The target was an HTH marR-type domain-containing protein from Eubacteriales.

Target sequence: MYSSEQLGDLLIAINKELKTKIERELKFYGIGMGQLHILMLFYAHSGETFSQNDIVKLLNIDKGNISRSIMKLQDKEYLEQVPTNSKTYRLSEQGIVLKTEIMSKFNTLHQAMILDIGQNELKQTVLTLSQILKNLEVF

Starting nanobody (VHH), numbered sequentially along the chain: EVQLVESGGGLVQPGGSLRLSCAASGGTSVISIMGWFRQAPGKEREFVAAINLKNGEAAYADSVKGRFTISADNSKNTAYLQMNSLKPEDTAVYYCAKYGFLSGPDWGQGTLVTVSS

The predicted pose of the binder on its target:
């Protein structure tokens, strides 16, 4: 239904749908995209602790936004302060359990996204989108 | 598919230096963070360092601060780990990781670093 001249509009539409679906899932857990970015950092570093400054540096997000997101994650009991160093944070037990639920939800979203798409078509699509992204990054 | 190719591991004497490289190909990430992890025999994989490829900001595990430096060449989609003042306790298989937003991290195959006299 879309022509090559409509590629940009299609990408914007896909992004909007993905954001909507992701935000809906996160709302069930009382968190938003800002909190998710922080959680994903901790999920990639199993058992590690980070200071607020580490998180600001790695995610390149405004310090005020990071502070508010950390407070919300603490209020939901997904993050906790390290007992021996109140300026560093780690995943709580509830935050670790949440990892499994979030990853399962994202896998389900992924499977829905690729429904009725052949493996060769998907591989080619990923290669093409990767090149488009590279072209945009150097523009 | 994202492919991560590590290189630069080897045998080195205590006090020596090594430089690890991790080249990513076959994809890009909305979150432009790459990291290094290591796993010593009989231990869990532990964080070493991470870098944001877009702005060059880095974070380090306490055990390597001041000795290791992570850097990036965004034009080559490559992260580097400069390891100085190596100690026997740095002996491990070093893994590169590229972080995904909707997916878990992608991992390389690992490169062995042995620090021994």
């Amino acid at each position: 239904m879309y022509s090559s001249e409509q590629l940009g509009d299609l990408l914007i539409a896909i992004n909007k749908e993905l954001k909507t679906k992701i935000e809906r899932e996160l709302k069930f857990y009382g968190i938003g995209m800002g909190q998710l970015h922080i959680l994903m950092l901790f999920y990639a570093h199993s058992g590690e602790t980070f200071s607020q400054n580490d998180i600001v540096k790695l995610l390149n997000i405004d310090k005020g936004n990071i502070s508010r997101s950390i407070m919300k994650l603490q209020d939901k009991e997904y993050l906790e302060q390290v007992p021996t160093n109140s300026k560093t944070y780690r995943l709580s037990e509830q935050g670790i359990v949440l990892k499994t639920e979030i990853m399962s939800k994202f896998n389900t979203l992924h499977q829905a996204m690729i429904l009725d798409i052949g493996q060769n078509e998907l591989k080619q699509t990923v290669l093409t989108l990767s090149q488009i992204l590279k072209n945009l990054e150097v523009f | 598919e994202v492919q991560l190719v590590e290189s630069g591991g080897g045998l080195v004497q205590p006090g020596g230096s090594l430089r690890l490289s991790c080249a990513a190909s076959g994809g890009t990430s909305v979150i432009s963070i790459m990291g290094w992890f290591r796993q010593a025999p009989g231990k869990e994989r532990e964080f070493v360092a991470a870098i944001n490829l877009k702005n060059g900001e880095a974070a380090y595990a306490d055990s390597v601060k001041g000795r290791f430096t992570i850097s990036a060449d965004n034009s080559k989609n490559t992260a580097y780990l400069q390891m100085n003042s190596l100690k026997p306790e740095d002996t491990a298989v070093y893994y590169c990781a590229k972080y995904g937003f909707l997916s878990g991290p992608d991992w390389g195959q690992g490169t062995l670093v042995t620090v021994s006299s």

All structures and binding effects here are model predictions, and experiments might show something different.

The first candidate carried S103G, in the binder's CDR3, and computed binding went down. Ser103 had made no steady contact with the target, yet with glycine there the binder could not be placed with confidence. Glycine adds backbone freedom, so a looser loop was a possible cause, though no lost contact explained the result.

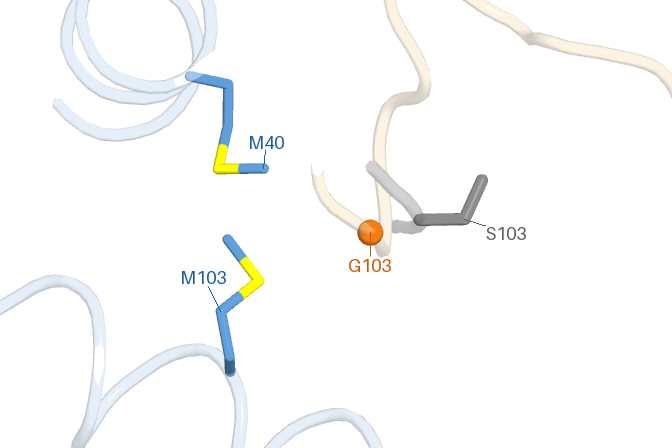
S103G near target Met40 and Met103, with the old side chain in gray, the new one in orange and target residues in blue. Throughout, dashed lines are the polar contacts of just the one model drawn; some don't hold up in repeat predictions, and the text doesn't count them.

E57D in CDR2, combined with Y99F and P105L in CDR3, gave a predicted loss against the starting design. Binder Glu57 had rested against target Lys57, Tyr99 had lain against target Ala44 and His45 and hydrogen-bonded to the histidine, and Pro105 had grazed target Ala44. The candidate had no reliable pose. It shortened an acid, removed a hydroxyl and released a proline's backbone constraint all at once, so no single swap could be blamed.

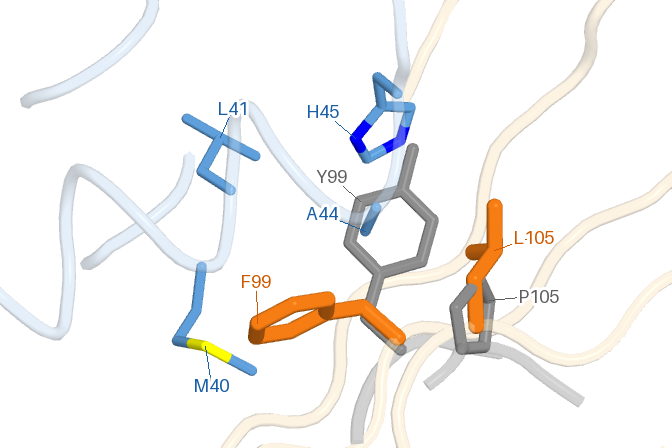
Y99F and P105L beside target Met40, Leu41, Ala44 and His45.

With E57D alone, computed binding stayed about the same, and the starting design remained the incumbent. Aspartate kept the negative charge that had sat by target Lys57, on a side chain shorter by one carbon. Its own contacts were unclear because the pose was uncertain. Still, the result suggested that the CDR3 swaps had mattered more in the previous candidate.

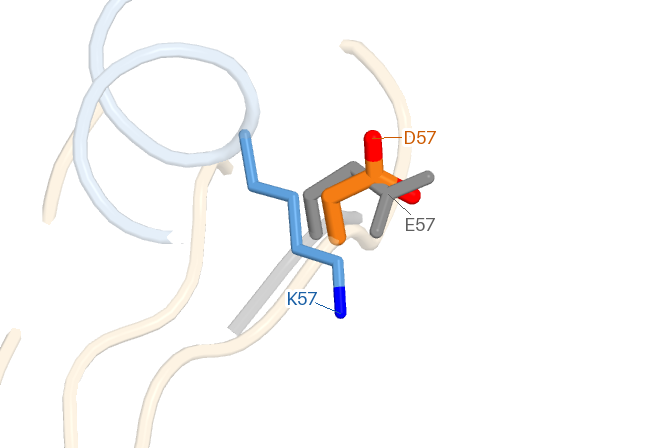
E57D next to target Lys57.

I31R, in CDR1, brought a predicted gain and became part of the incumbent. Neither isoleucine nor arginine held a steady target contact here, and elsewhere binder Lys54 lost its salt bridge to target Glu137. The contacts therefore did not explain the gain. A charged side chain may simply have suited this position better than a greasy one.

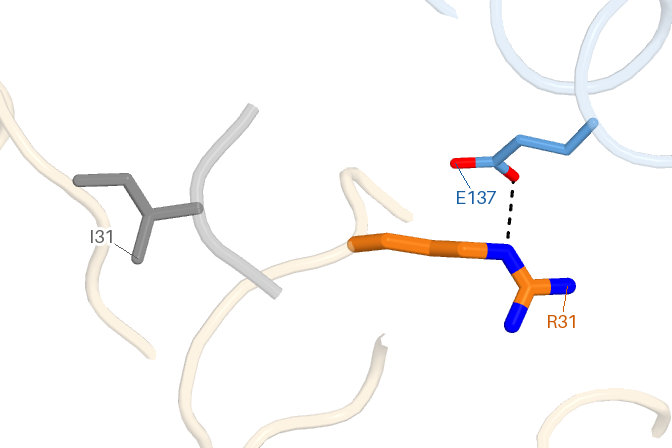
I31R with target Glu137, the old binder laid onto the new pose.

Next came F101L in CDR3, which left computed binding essentially unchanged and was not kept. Binder Phe101 had spread across target Met33, Leu36, His37 and Met40, a largely hydrophobic stretch of helix, whereas leucine retained only His37. That so much contact could go at so little predicted cost suggested that the aromatic ring was dispensable, at least with another nonpolar side chain in its place.

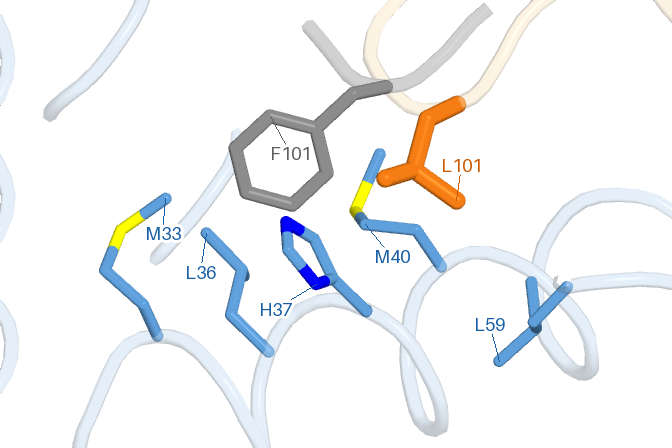
F101L among target Met33, Leu36, His37, Met40 and Leu59.

Computed binding fell for the candidate combining A50I, Y99N and F101L. In the incumbent, Ala50 of CDR2 sat against target Leu58, Tyr99 against target Ala44 and His45, and Phe101 against the helix around target His37. No dependable arrangement emerged after the swaps. Since F101L had been neutral alone, crowding by isoleucine or the small, polar asparagine seemed likelier causes, but the two could not be separated.

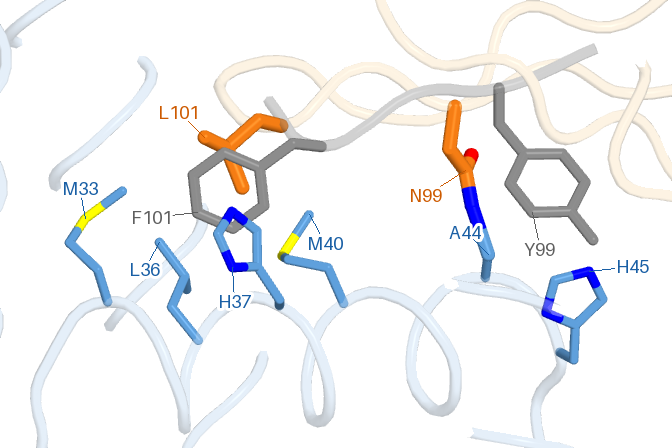
F101L and Y99N with target Met33, Leu36, His37, Met40, Ala44 and His45.

A58V in CDR2 produced a predicted loss. Binder Ala58 had only brushed target Lys57, and the valine candidate did not settle into a clear pose. So faint a contact explained little. Valine branches close to the backbone, and it may have disturbed a segment whose neighbouring residues, Glu57 and Ala59, both met the target.

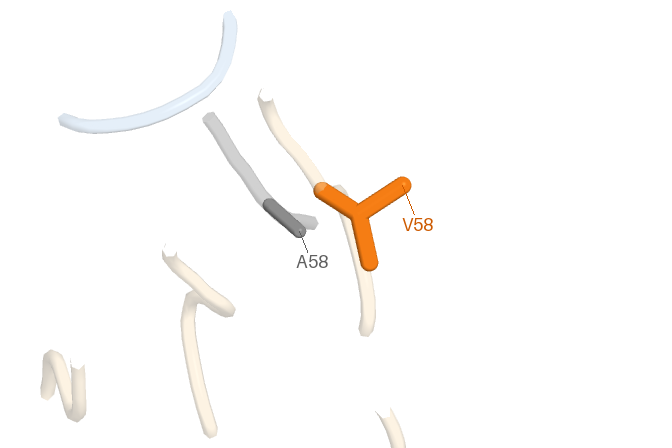
A58V, with no target residue close enough to be drawn.

When K54Y was tried, also in CDR2, computed binding dropped. Binder Lys54 no longer had a steady partner in the incumbent, so the drop could not be put down to breaking its earlier salt bridge. The tyrosine candidate's placement was uncertain, leaving the cause open. Perhaps a bulky ring fitted this loop less well than a flexible, charged chain.

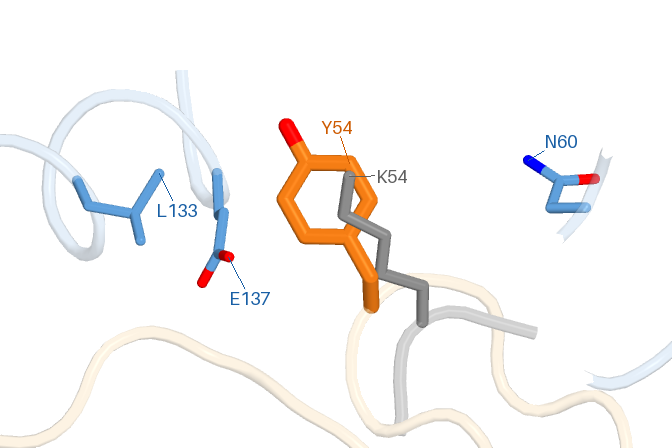
K54Y near target Asn60, Leu133 and Glu137.

The CDR2 swap N52Y led to a large predicted loss. Binder Asn52 had nestled against target Leu58 and hydrogen-bonded to its backbone, and with tyrosine no convincing complex was found. A short side chain that reaches the partner's backbone implies a close approach between the chains, so the likely trouble was a lack of room for the ring.

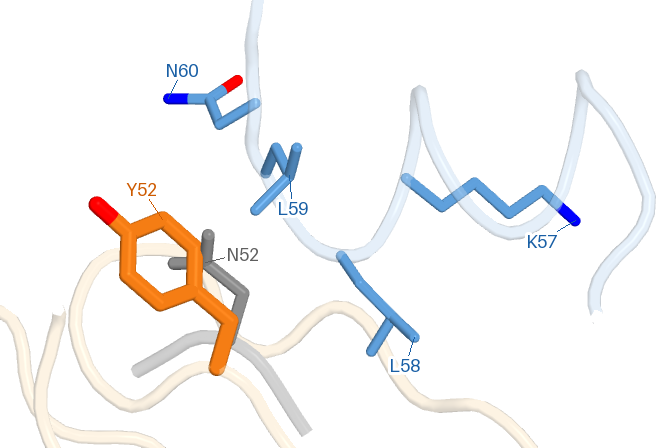
N52Y beside target Lys57, Leu58, Leu59 and Asn60.

L102I, in CDR3, made no real difference to computed binding, so the incumbent kept its leucine. Binder Leu102 had touched target Ile22 and Phe106, while isoleucine reached only Phe106. The two side chains have the same size and similar hydrophobicity, which probably let this nonpolar patch accept either despite the different branching.

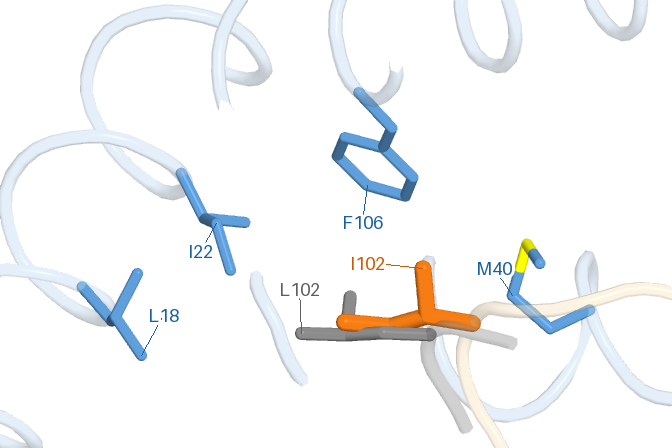
L102I with target Leu18, Ile22, Met40 and Phe106.

Pairing I33W in CDR1 with Y99R in CDR3 sent computed binding far down. Binder Ile33 had been one of several modestly sized side chains around target Leu58, and Tyr99 had engaged target Ala44 and His45. The new contacts could not be read reliably. Tryptophan may have overfilled the space by Leu58, or arginine may have brought a charge into partly nonpolar surroundings.

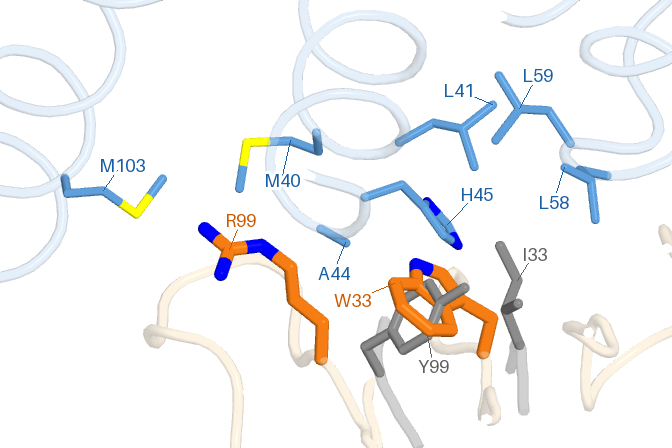
Y99R and I33W with target Met40, Leu41, Ala44, His45, Leu58, Leu59 and Met103.

The candidate with I51L in CDR2 and L102K in CDR3 showed a large predicted loss. Binder Ile51 had made only glancing contact with target Leu58, whereas Leu102 had leaned on target Ile22 and Phe106. No trustworthy pose remained. Burying lysine's charge against hydrocarbon is costly, which made L102K the more plausible cause, although it was not tested alone.

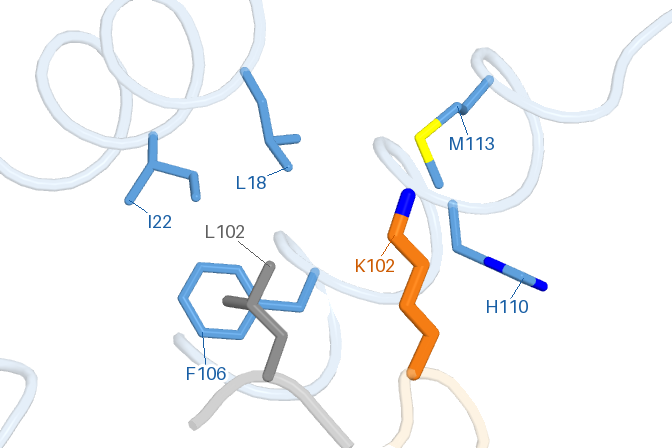
L102K with target Leu18, Ile22, Phe106, His110 and Met113, the variant laid onto the earlier design's pose.

N52A in CDR2 and G100Y in CDR3 together gave a large predicted gain, and both joined I31R in the incumbent. Binder Ala52 stayed against target Leu58 but lacked asparagine's hydrogen bond. Tyr100 lightly touched target Met40, where glycine had made no steady contact. Elsewhere, binder Val30 came against target Glu137 and binder Pro105 against target Ala44, while binder Thr28 left target Ser130.

Replacing glycine may have steadied CDR3, but neither swap was isolated. The result did show that the hydrogen bond at position 52 could be spared in this setting, which favored bulk as the explanation for N52Y.

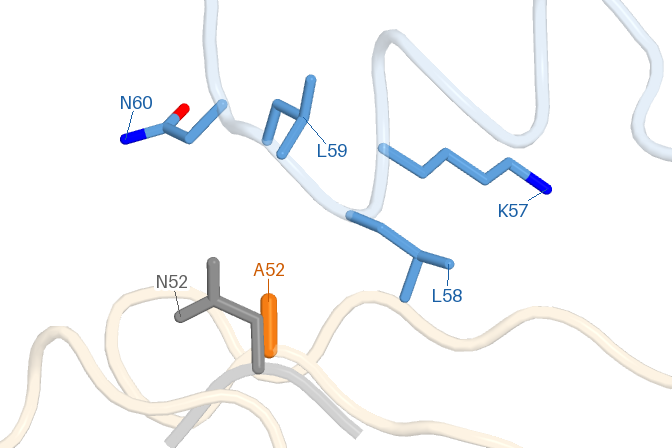
N52A beside target Lys57, Leu58, Leu59 and Asn60.

With S29R in CDR1 and L102V in CDR3, computed binding went down sharply. Binder Ser29 had hydrogen-bonded to target Glu137, and arginine formed a salt bridge there instead. Val102 only skimmed target Ile22 and Phe106, which leucine had met firmly, and binder Pro105 lost its hold on target Ala44. Valine was probably too short for the hydrophobic patch, though a cost from arginine could not be excluded. A new salt bridge was thus no guarantee of a predicted gain.

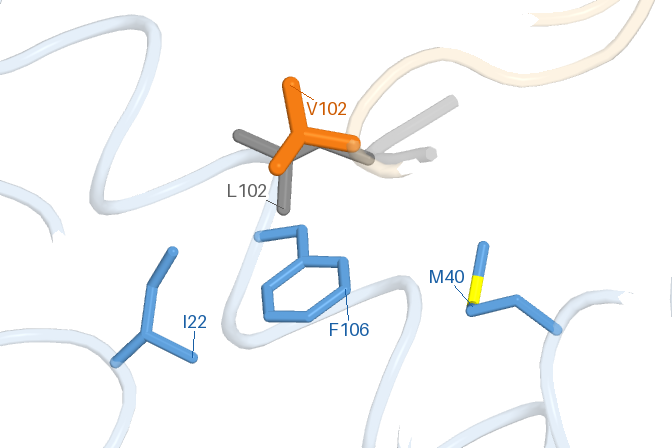
L102V with target Ile22, Met40 and Phe106.

Y99L in CDR3 raised computed binding and was carried forward. Binder Tyr99 had contacted target Leu41, Ala44 and His45, with a hydrogen bond to His45, while leucine merely grazed Leu41. The surrounding contacts rearranged. Framework Phe37 of the binder traded target His45 for Ser46, binder Phe47 formed a backbone-to-backbone hydrogen bond with that serine, and binder Ala58 gained a backbone hydrogen bond to target Lys57. Binder Pro105 came away from target Ala44.

The smaller aliphatic side chain may have let the rest of the binder seat more favorably. Judging this swap by its own contacts alone would have been misleading.

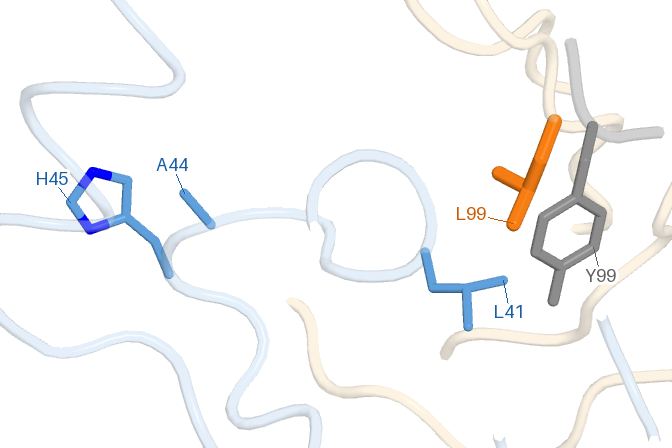
Y99L beside target Leu41, Ala44 and His45.

For S103I in CDR3, the outcome was a large predicted loss. In this incumbent, Ser103 lay just within reach of target Met40 and Met103. Isoleucine might seem a good match for methionines, but the candidate had no well-defined pose. Taken with S103G, this suggested that the loop needed something small here, yet less flexible than glycine, or that serine's hydroxyl helped to shape it.

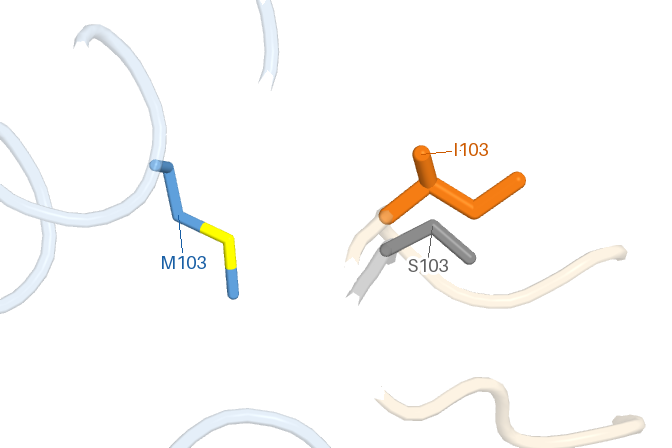
S103I near target Met103.

A52N and E57D in CDR2, together with F101L in CDR3, yielded a predicted gain, and all were kept. The restored Asn52 lay against target Leu58 and again hydrogen-bonded to its backbone, while Asp57 held glutamate's contact with target Lys57. Binder Phe101 had covered target Met33, Leu36 and His37. Leu101 instead covered Leu36, His37 and Met40, and made a backbone hydrogen bond to target Tyr43.

The pose also shifted. Binder Phe37 left target Ser46 and, along with binder Trp107, met target Ala44, while Ser29 and Val30 of CDR1 let go of target Glu137. E57D and F101L had each been neutral in earlier incumbents, but that did not single out Asn52 as the cause, because the surroundings had since changed.

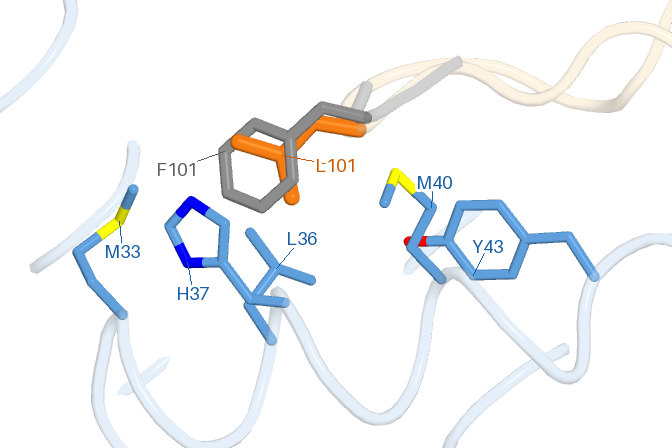
F101L among target Met33, Leu36, His37, Met40 and Tyr43.

This last candidate was the best overall, with a confidently modelled interface and a large predicted gain over the start. It carried I31R, E57D, Y99L, G100Y and F101L, with position 52 back at its original asparagine.

Final sequence: EVQLVESGGGLVQPGGSLRLSCAASGGTSVRSIMGWFRQAPGKEREFVAAINLKNGDAAYADSVKGRFTISADNSKNTAYLQMNSLKPEDTAVYYCAKLYLLSGPDWGQGTLVTVSS

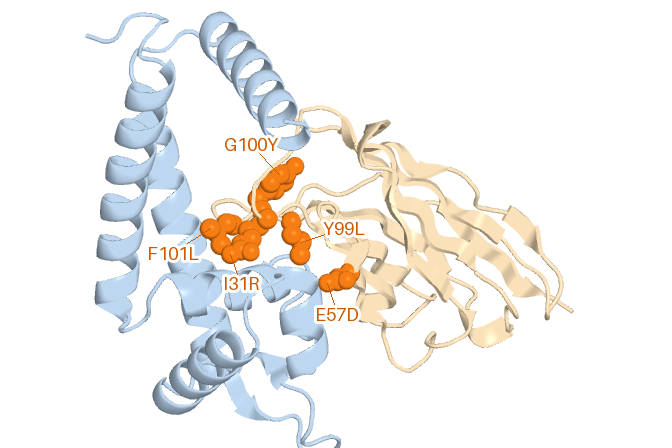
The whole final complex, with the target in pale blue, the binder in pale orange and the side chains that differ from the start as orange spheres.

Taken together, the predictions favored a binder that laid nonpolar CDR3 side chains on the target's helices. Position 102 needed a hydrophobic residue of leucine's size for the patch at target Ile22 and Phe106, and isoleucine was tolerated. Position 101 accepted leucine or phenylalanine against target Leu36, His37 and Met40, and position 99 did best with leucine by target Leu41. Binder Pro105 met target Tyr43, and the framework extended the surface, with Phe37 and Trp107 on target Ala44, Phe47 on target Phe50, and Glu1 in a salt bridge with target Lys123.

The other anchor was target Leu58, where the predictions favored a close-fitting group of binder Ile33, Ala50, Ala59 and a small residue at 52, either asparagine or alanine. Polar contacts bordered it, from binder Asn55 to target Asn60 and from an acid at binder position 57 to target Lys57. Arg31, Tyr100 and Ser103 belonged to the favored binder despite little direct contact.

The predictions argued against a large ring at binder position 52, tyrosine at 54, valine at 58, and glycine or isoleucine at 103. Less certainly, since these swaps came in combinations, they also argued against extra bulk at 33 or 50, asparagine or arginine at 99, and a charged or shortened side chain at 102.